Biochemist: A tyrosine lies among leucines on the strands of our target, a cupin domain-containing protein from Bacilli. The binder is a nanobody, and both chains are numbered sequentially.

Target: MDAKEYIERLNLALHPEGGYFKEVYQAKDEYELAEGKRKYFTSIYFLLTPETKSHLHRLNHDEVWYYHDGASLKIHCLYPDGHYQLVKLGKNLVNGEQLSFVVPAGVIFGSELAEGKFALVETVK

Starting nanobody: QVQLVESGGGLVQAGGSLRLSCAASGSISTIYFLGWYRQAPGKQRELVAAIILSFFKAYADSVKGRFTLSRDNAKNTVYLQMNSLKPEDTAVYYCNVFDSDSYWGQGTQVTVSS

Computed backbone of the complex, before any changes:
């Protein structure tokens, strides 16, 4: 299944910052934090293409990335203590790729397609 | 192999400026991360400034507004412009590059006198 088929069958929308996405589920219940109210979790499909620009940012909460299909991708992480980590998300476990990865709260991170035509992931935060 | 050479360190009075250079040579693929770290005697090495994916810049809070990263792609060189230097900036400064492996330079001494 190629990128066009995923976009159509999953009804993915163009993301303003690049790539394609669809919110899979947003929990109805909320809880209070110092910075305001937050849903228990939100789950999103995200499809990257070679044209998708990586946008580095930091979240106040953990975010789990799940590989689904396509090419592998790189997640670039700069931790609060200053160390850098490169994570490969994909299905080639022999080559050190992971099926999932938790980006901890406070980490500056961004993703990019390693090579190939697309990558489909799901993120939960 | 990638080799990194830092230069531009030295002795400067407080309030002065220095410009550090990190020149990369050898077999370089894609550079994902370039960082400047510093280590003062008896202290842990700390991140000062970094470039991720050739565009995203990050700075330690202690140097924001005083230090600036820049890159000369033609020379494969990254610069750290250090302005308004303070005695607490005194340290050995190291360049670190990650392409698929991590590479470090030898370090360059920066000494800021009061």
């Amino acid at each position: 299944m190629d990128a066009k088929e995923y976009i159509e069958r999953l009804n993915l929308a163009l993301h303003p910052e690049g790539g394609y996405f669809k919110e899979v589920y947003q929990a109805k219940d909320e809880y209070e934090l110092a910075e305001g109210k937050r849903k228990y979790f939100t789950s999103i499909y995200f499809l990257l293409t070679p044209e998708t620009k990586s946008h580095l940012h930091r979240l106040n909460h953990d975010e789990v990335w799940y590989y689904h299909d396509g090419a592998s991708l790189k997640i670039h992480c700069l931790y609060p203590d200053g160390h850098y980590q490169l994570v490969k998300l994909g299905k080639n476990l022999v080559n050190g790729e992971q099926l999932s990865f938790v980006v901890p709260a406070g980490v500056i991170f961004g993703s990019e397609l390693a090579e190939g035509k697309f990558a489909l992931v799901e993120t939960v935060k | 192999q990638v080799q990194l050479v830092e230069s531009g360190g030295g002795l400067v009075q407080a309030g002065g400026s220095l410009r550090l250079s990190c020149a990369a040579s050898g077999s370089i693929s894609t550079i994902y991360f370039l960082g400047w770290y510093r280590q003062a005697p008896g202290k842990q090495r700390e991140l000062v400034a970094a470039i991720i994916l050739s565009f995203f810049k990050a700075y330690a809070d202690s140097v924001k507004g005083r230090f600036t990263l820049s890159r000369d792609n033609a020379k494969n060189t990254v610069y750290l412009q250090m302005n308004s230097l303070k005695p607490e900036d005194t340290a050995v400064y190291y360049c670190n590059v990650f392409d698929s492996d991590s590479y470090w330079g030898q370090g360059t001494q920066v000494t800021v006198s009061s």

Structural biologist: That is target Y84, with L78 and L86 nearby. Every structure and outcome here is computed, and none is measured.

Biochemist: Substitutions are always in the binder, and the residues they touch are the target's. Take F to L at position 56 (CDR2), which contacts L56 and I108, with F to I at position 98 (CDR3), which contacts Y84 and L86. What is the impact?

Structural biologist: Predicted binding strength falls sharply, and no reliable pose emerges. Losing either ring could be responsible.

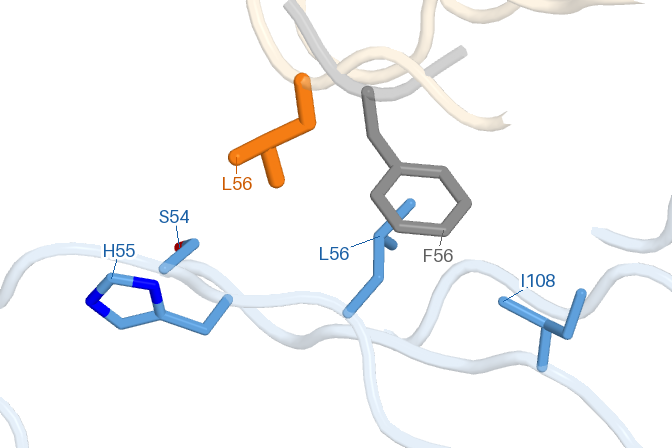
F to L at position 56 near target L56 and I108, with old side chains gray, new ones orange and target residues blue. Only one of the repeated predictions is pictured each time, with dashes for its possible hydrogen bonds; the discussion ignores those that don't recur across predictions.

Biochemist: In CDR1, Y32 hydrogen-bonds to K74 and touches H76 and L86, while F33 touches L78 and Y84. Would Y to H at position 32 with F to W at position 33 hurt binding?

Structural biologist: Yes, badly, in the prediction. The binder's placement becomes uncertain, leaving no contacts to interpret.

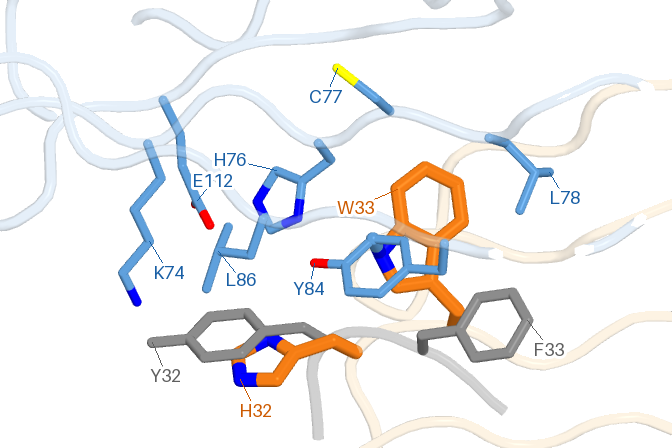
Histidine 32 and tryptophan 33 substitutions near target K74, H76, L78 and Y84.

Biochemist: Does F to W at position 33 with F to Q at position 55, a CDR2 contact of target L56, outperform the start?

Structural biologist: It is predicted to underperform greatly, again without a dependable pose. Tryptophan may be too bulky, though it never appears alone.

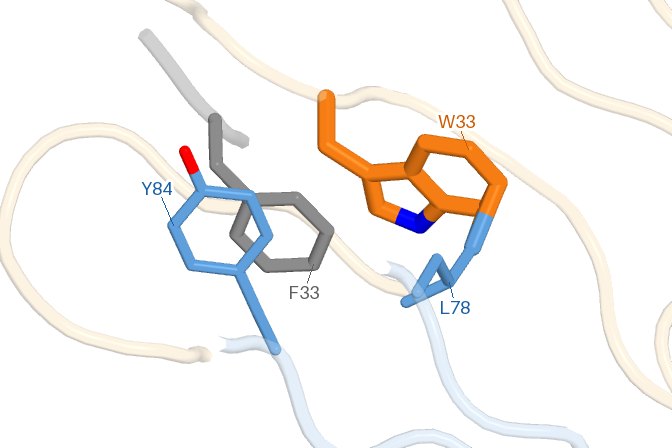
F to W at position 33 near target L78 and Y84.

Biochemist: Take F to H at position 98, against Y84 and L86, and S to G at position 100, a CDR3 residue without steady contacts. A tighter hold?

Structural biologist: Yes, as modelled, so this becomes the working design. H98 keeps only Y84 and G100 makes no lasting contact, which leaves the gain unexplained.

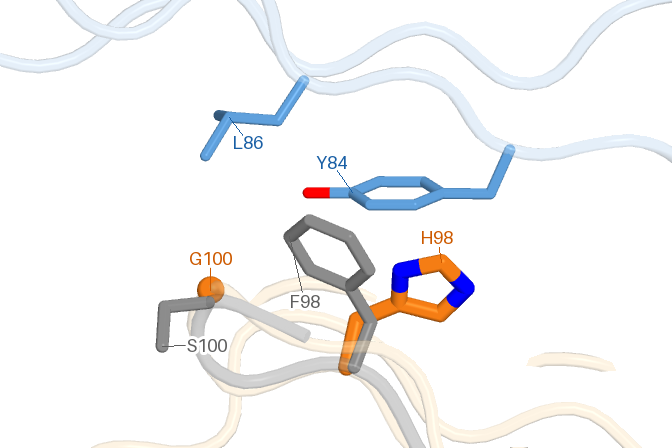
Histidine 98 and glycine 100 substitutions, with target Y84 and L86.

Biochemist: Would Y to D at position 32, K74's partner, and A to V at position 58, grazing L78 from CDR2, help?

Structural biologist: They are predicted to help, and both carry forward. D32 forms a salt bridge with K74, despite negative E112 nearby, and V58 rests on L78. Binder L53 gains S54 and G110 as other CDR2 contacts rearrange. Charge pairing and added greasy contact may both contribute.

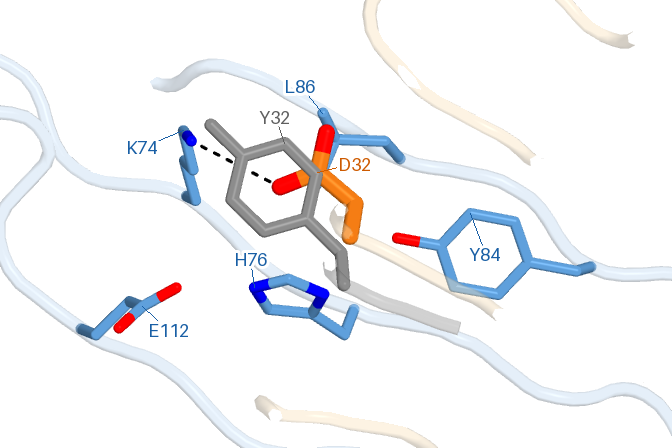
Y to D at position 32 near target K74, H76 and E112.

Biochemist: How do F to L at position 33, on L78 and Y84, and V to I at position 58, on L78, alter the interaction?

Structural biologist: The modelled interaction is diminished. I58 adds L56 and I108, but L33 loses L78 and framework L47 loses G82. Leucine probably covers less of the patch than a flat ring.

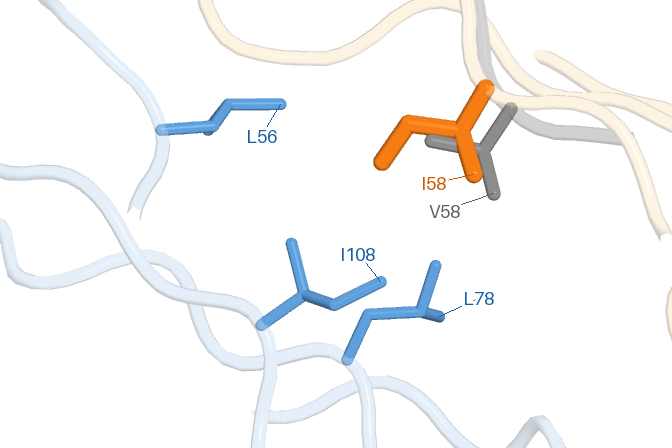
V to I at position 58 near target L56, L78 and I108.

Biochemist: Now F to I at position 33, on the same pair, with F to K at position 56, currently touching S54, H55 and L56. The impact?

Structural biologist: Predicted binding drops steeply. I33 keeps only Y84, and K56 only H55. The binder shifts, gaining hydrogen bonds elsewhere but breaking the K74 salt bridge. Both rings may help seat it.

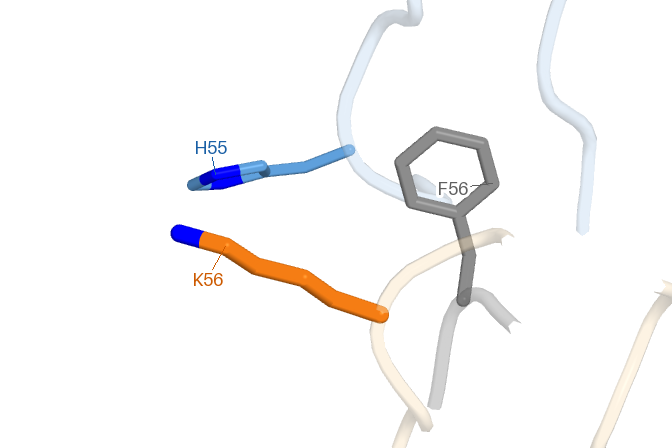
F to K at position 56 near target H55, with the old binder laid onto the new pose.

Biochemist: D32 pairs with K74, and CDR2's L53 touches S54, L56, H76, G110 and E112. Would binding suffer from D to R at position 32 with L to Y at position 53?

Structural biologist: Yes, severely, by prediction. Y53 hydrogen-bonds to the backbone of G110 and S111, and R32 pairs with E112. But R32 also approaches positive K74, and that repulsion may outweigh the gains.

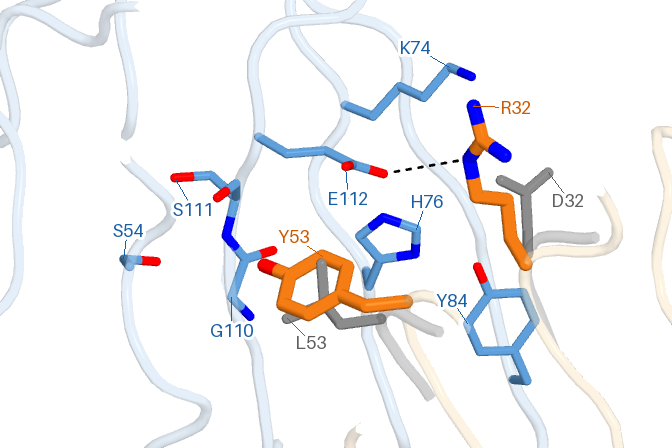
Tyrosine 53 and arginine 32 substitutions near target K74, G110, S111 and E112.

Biochemist: At those same contacts, does D to E at position 32 with L to I at position 53 beat the working design?

Structural biologist: No, it is predicted to underperform. E32 preserves the salt bridge, but I53 retains only H76 and G110. Isoleucine's early branching may limit its reach.

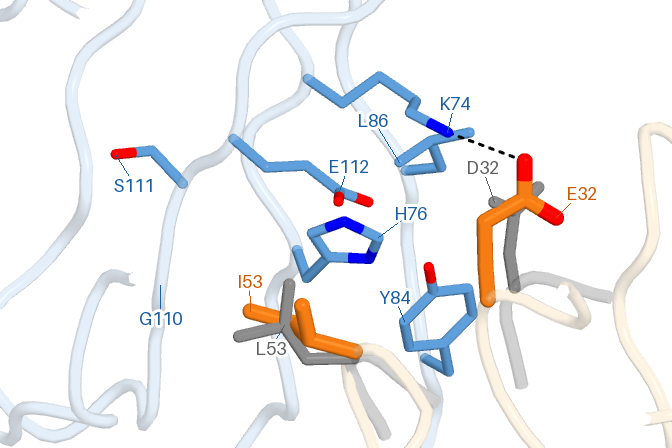
Isoleucine 53 and glutamate 32 substitutions near target K74, H76 and G110.

Biochemist: F33 and H98 both touch Y84. Does the mutant with F to N at position 33 and H to V at position 98 hold tighter?

Structural biologist: Its predicted grip loosens greatly, with no trustworthy pose. Removing both rings probably leaves Y84 poorly covered.

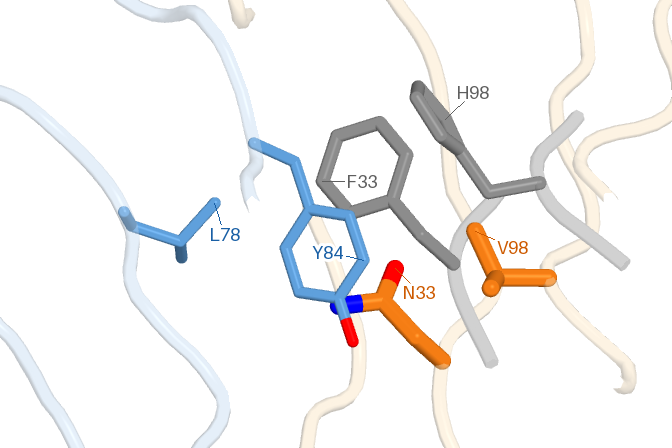
Asparagine 33 and valine 98 substitutions near target L78 and Y84.

Biochemist: Would L to M at position 53, lying across H76 and G110, help alongside D to I at position 99, a CDR3 residue lacking steady contacts?

Structural biologist: The prediction says yes, making this the working design. M53 gives up S54 and L56 but adds S111 to H76, G110 and E112. Its flexible chain may suit that strand, though I99, still without stable contacts, could matter indirectly.

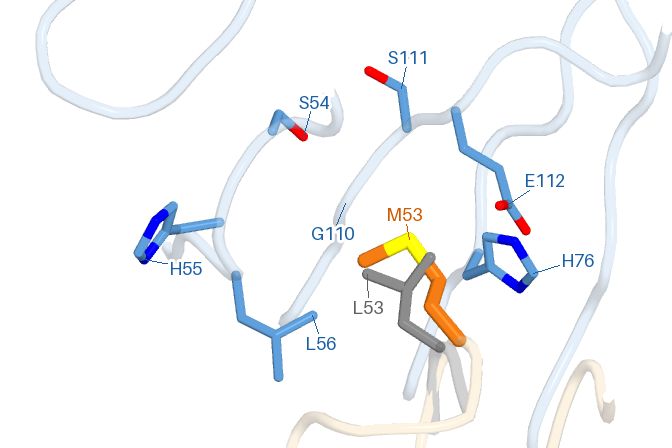
L to M at position 53 near target H76, G110, S111 and E112.

Biochemist: What happens with F to V at position 33 and V to I at position 58, both touching L78?

Structural biologist: The computed interaction is greatly diminished. I58 again reaches L56 and I108 while L47 loses G82. V33 touches only Y84, probably being too short for L78.

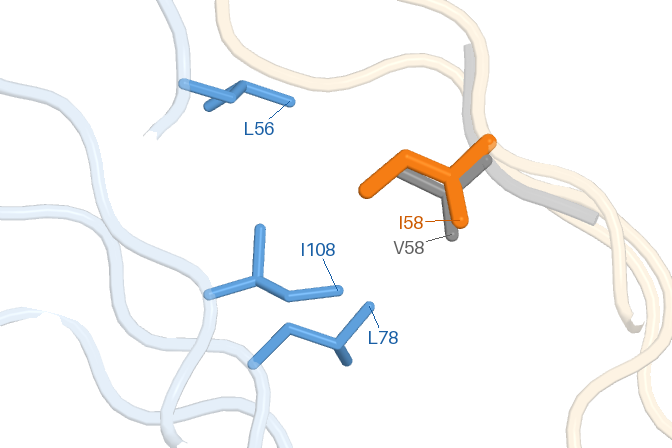
V to I at position 58 beside target L56, L78 and I108.

Biochemist: And the impact of D to L at position 32, K74's partner, with F to Y at position 33, on L78 and Y84?

Structural biologist: Predicted binding strength decreases. Y33 keeps both contacts, while L32 touches only H76. The lost salt bridge is the likelier cause, though the added hydroxyl may also cost something.

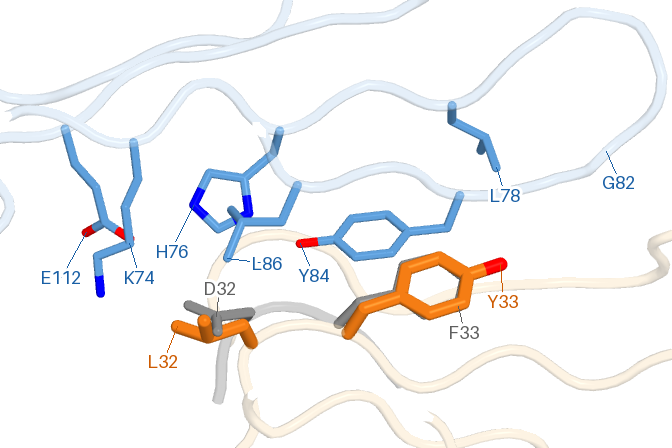
Leucine 32 and tyrosine 33 substitutions near target K74, H76, L78 and Y84.

Biochemist: Would binding suffer from F to L at position 33, on L78 and Y84, with M to L at position 53, along G110 to E112?

Structural biologist: Yes, heavily, as modelled. L33 loses L78 and L53 loses S111, so thinner packing at both spots probably adds up.

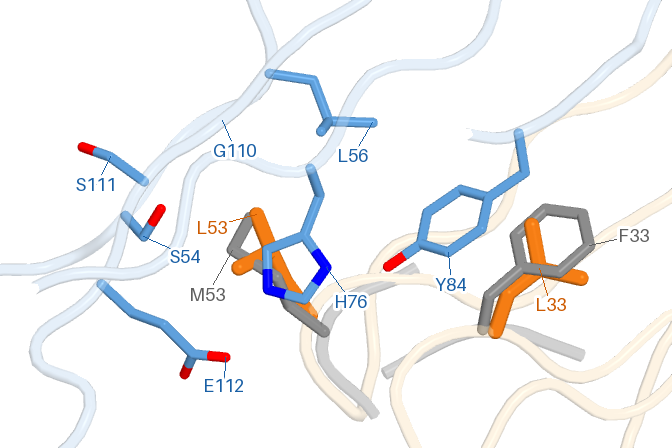
Leucine substitutions at 53 and 33 near target H76, Y84 and S111.

Biochemist: CDR2's I52 touches L56, H76 and L78, and H98 touches Y84. Does I to L at position 52 with H to L at position 98 do better?

Structural biologist: No, it is predicted to do worse. L98 keeps Y84, but L52 loses H76 and F33 slips off L78. Isoleucine's shape may support the neighbouring packing.

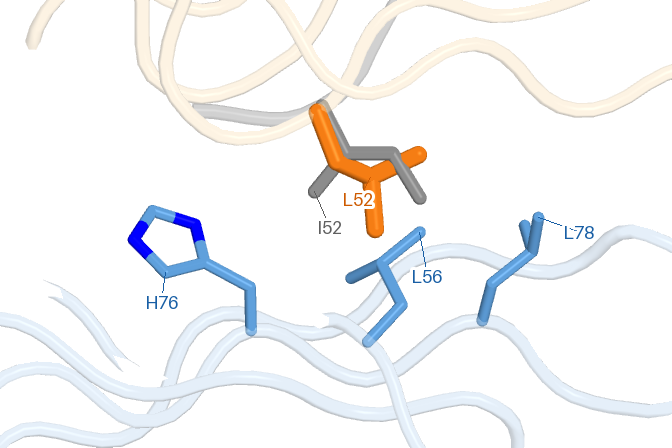
I to L at position 52 near target L56, H76 and L78.

Biochemist: Does D to R at position 32, opposite K74, with F to W at position 56, on H55 and L56, tighten the hold?

Structural biologist: The modelled grip is far looser. W56 keeps its contacts and hydrogen-bonds to S54's backbone. R32 again pairs with E112 but sits near K74, making repulsion the likely culprit.

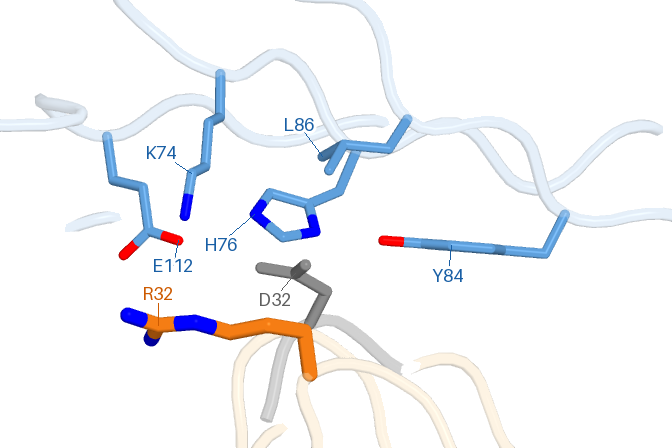
D to R at position 32 near target K74, H76 and E112.

Biochemist: Would F to D at position 33, on L78 and Y84, help together with F to S at position 55, now just brushing K53?

Structural biologist: They are predicted to hinder engagement severely, and no credible pose results. Burying a charge against that greasy pair is probably costly.

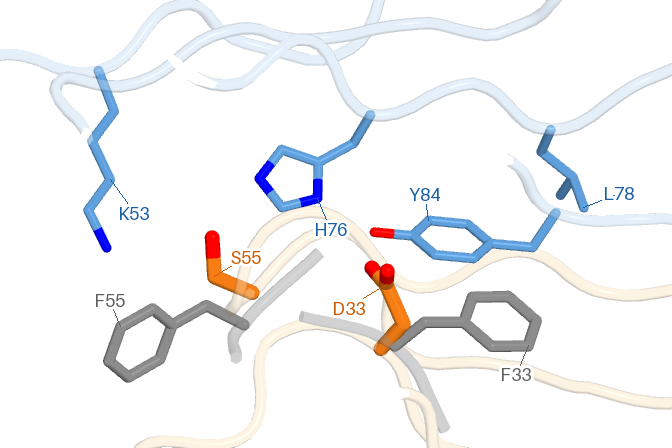
Aspartate 33 and serine 55 substitutions near target K53, L78 and Y84, with the mutant laid onto the earlier pose.

Biochemist: How do F to R at position 56, on H55 and L56, and V to L at position 58, on L78, alter things?

Structural biologist: The predicted interaction is about the same, so the working design stays. R56 keeps both contacts and hydrogen-bonds to the backbone of K53 and S54. L58 trades L78 for L56, and M53 loses E112. Gains and losses may cancel.

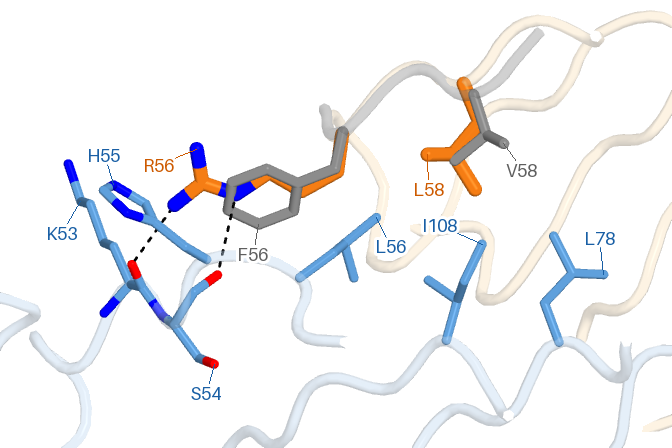
Arginine 56 and leucine 58 substitutions near target K53, S54, L56 and L78.

Biochemist: Which design comes out best overall?

Structural biologist: The one carrying D32, M53, V58, H98, I99 and G100. Its predicted binding is far better than the start's, and its interface is confidently modelled.

Final nanobody: QVQLVESGGGLVQAGGSLRLSCAASGSISTIDFLGWYRQAPGKQRELVAAIIMSFFKVYADSVKGRFTLSRDNAKNTVYLQMNSLKPEDTAVYYCNVHIGDSYWGQGTQVTVSS

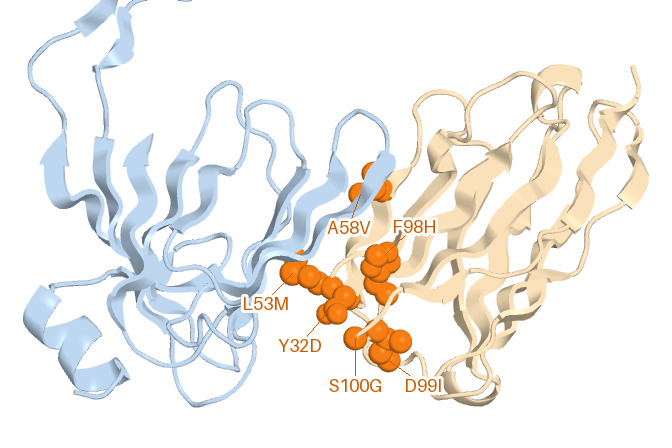
The final complex, target pale blue and binder pale orange, with side chains differing from the start as orange spheres.

Biochemist: So what does this target want?

Structural biologist: The predictions favor a hydrophobic centre with a charge pair at its edge, though paired substitutions blur individual credit. Binder F33 spans target L78 and Y84, and every mutant replacing it fares worse. I52, V58 and framework L47 also cover L78, H98 meets Y84, and framework Y37 hydrogen-bonds to G82's backbone.

They also favor aspartate at 32 facing K74, and flexible methionine at 53 across H76 and G110 to E112. Position 56 needs to cover target H55 and L56, which phenylalanine does and arginine can too. They disfavor positive charge beside K74, small or polar residues at 33, and adding peripheral contacts at the expense of the central packing.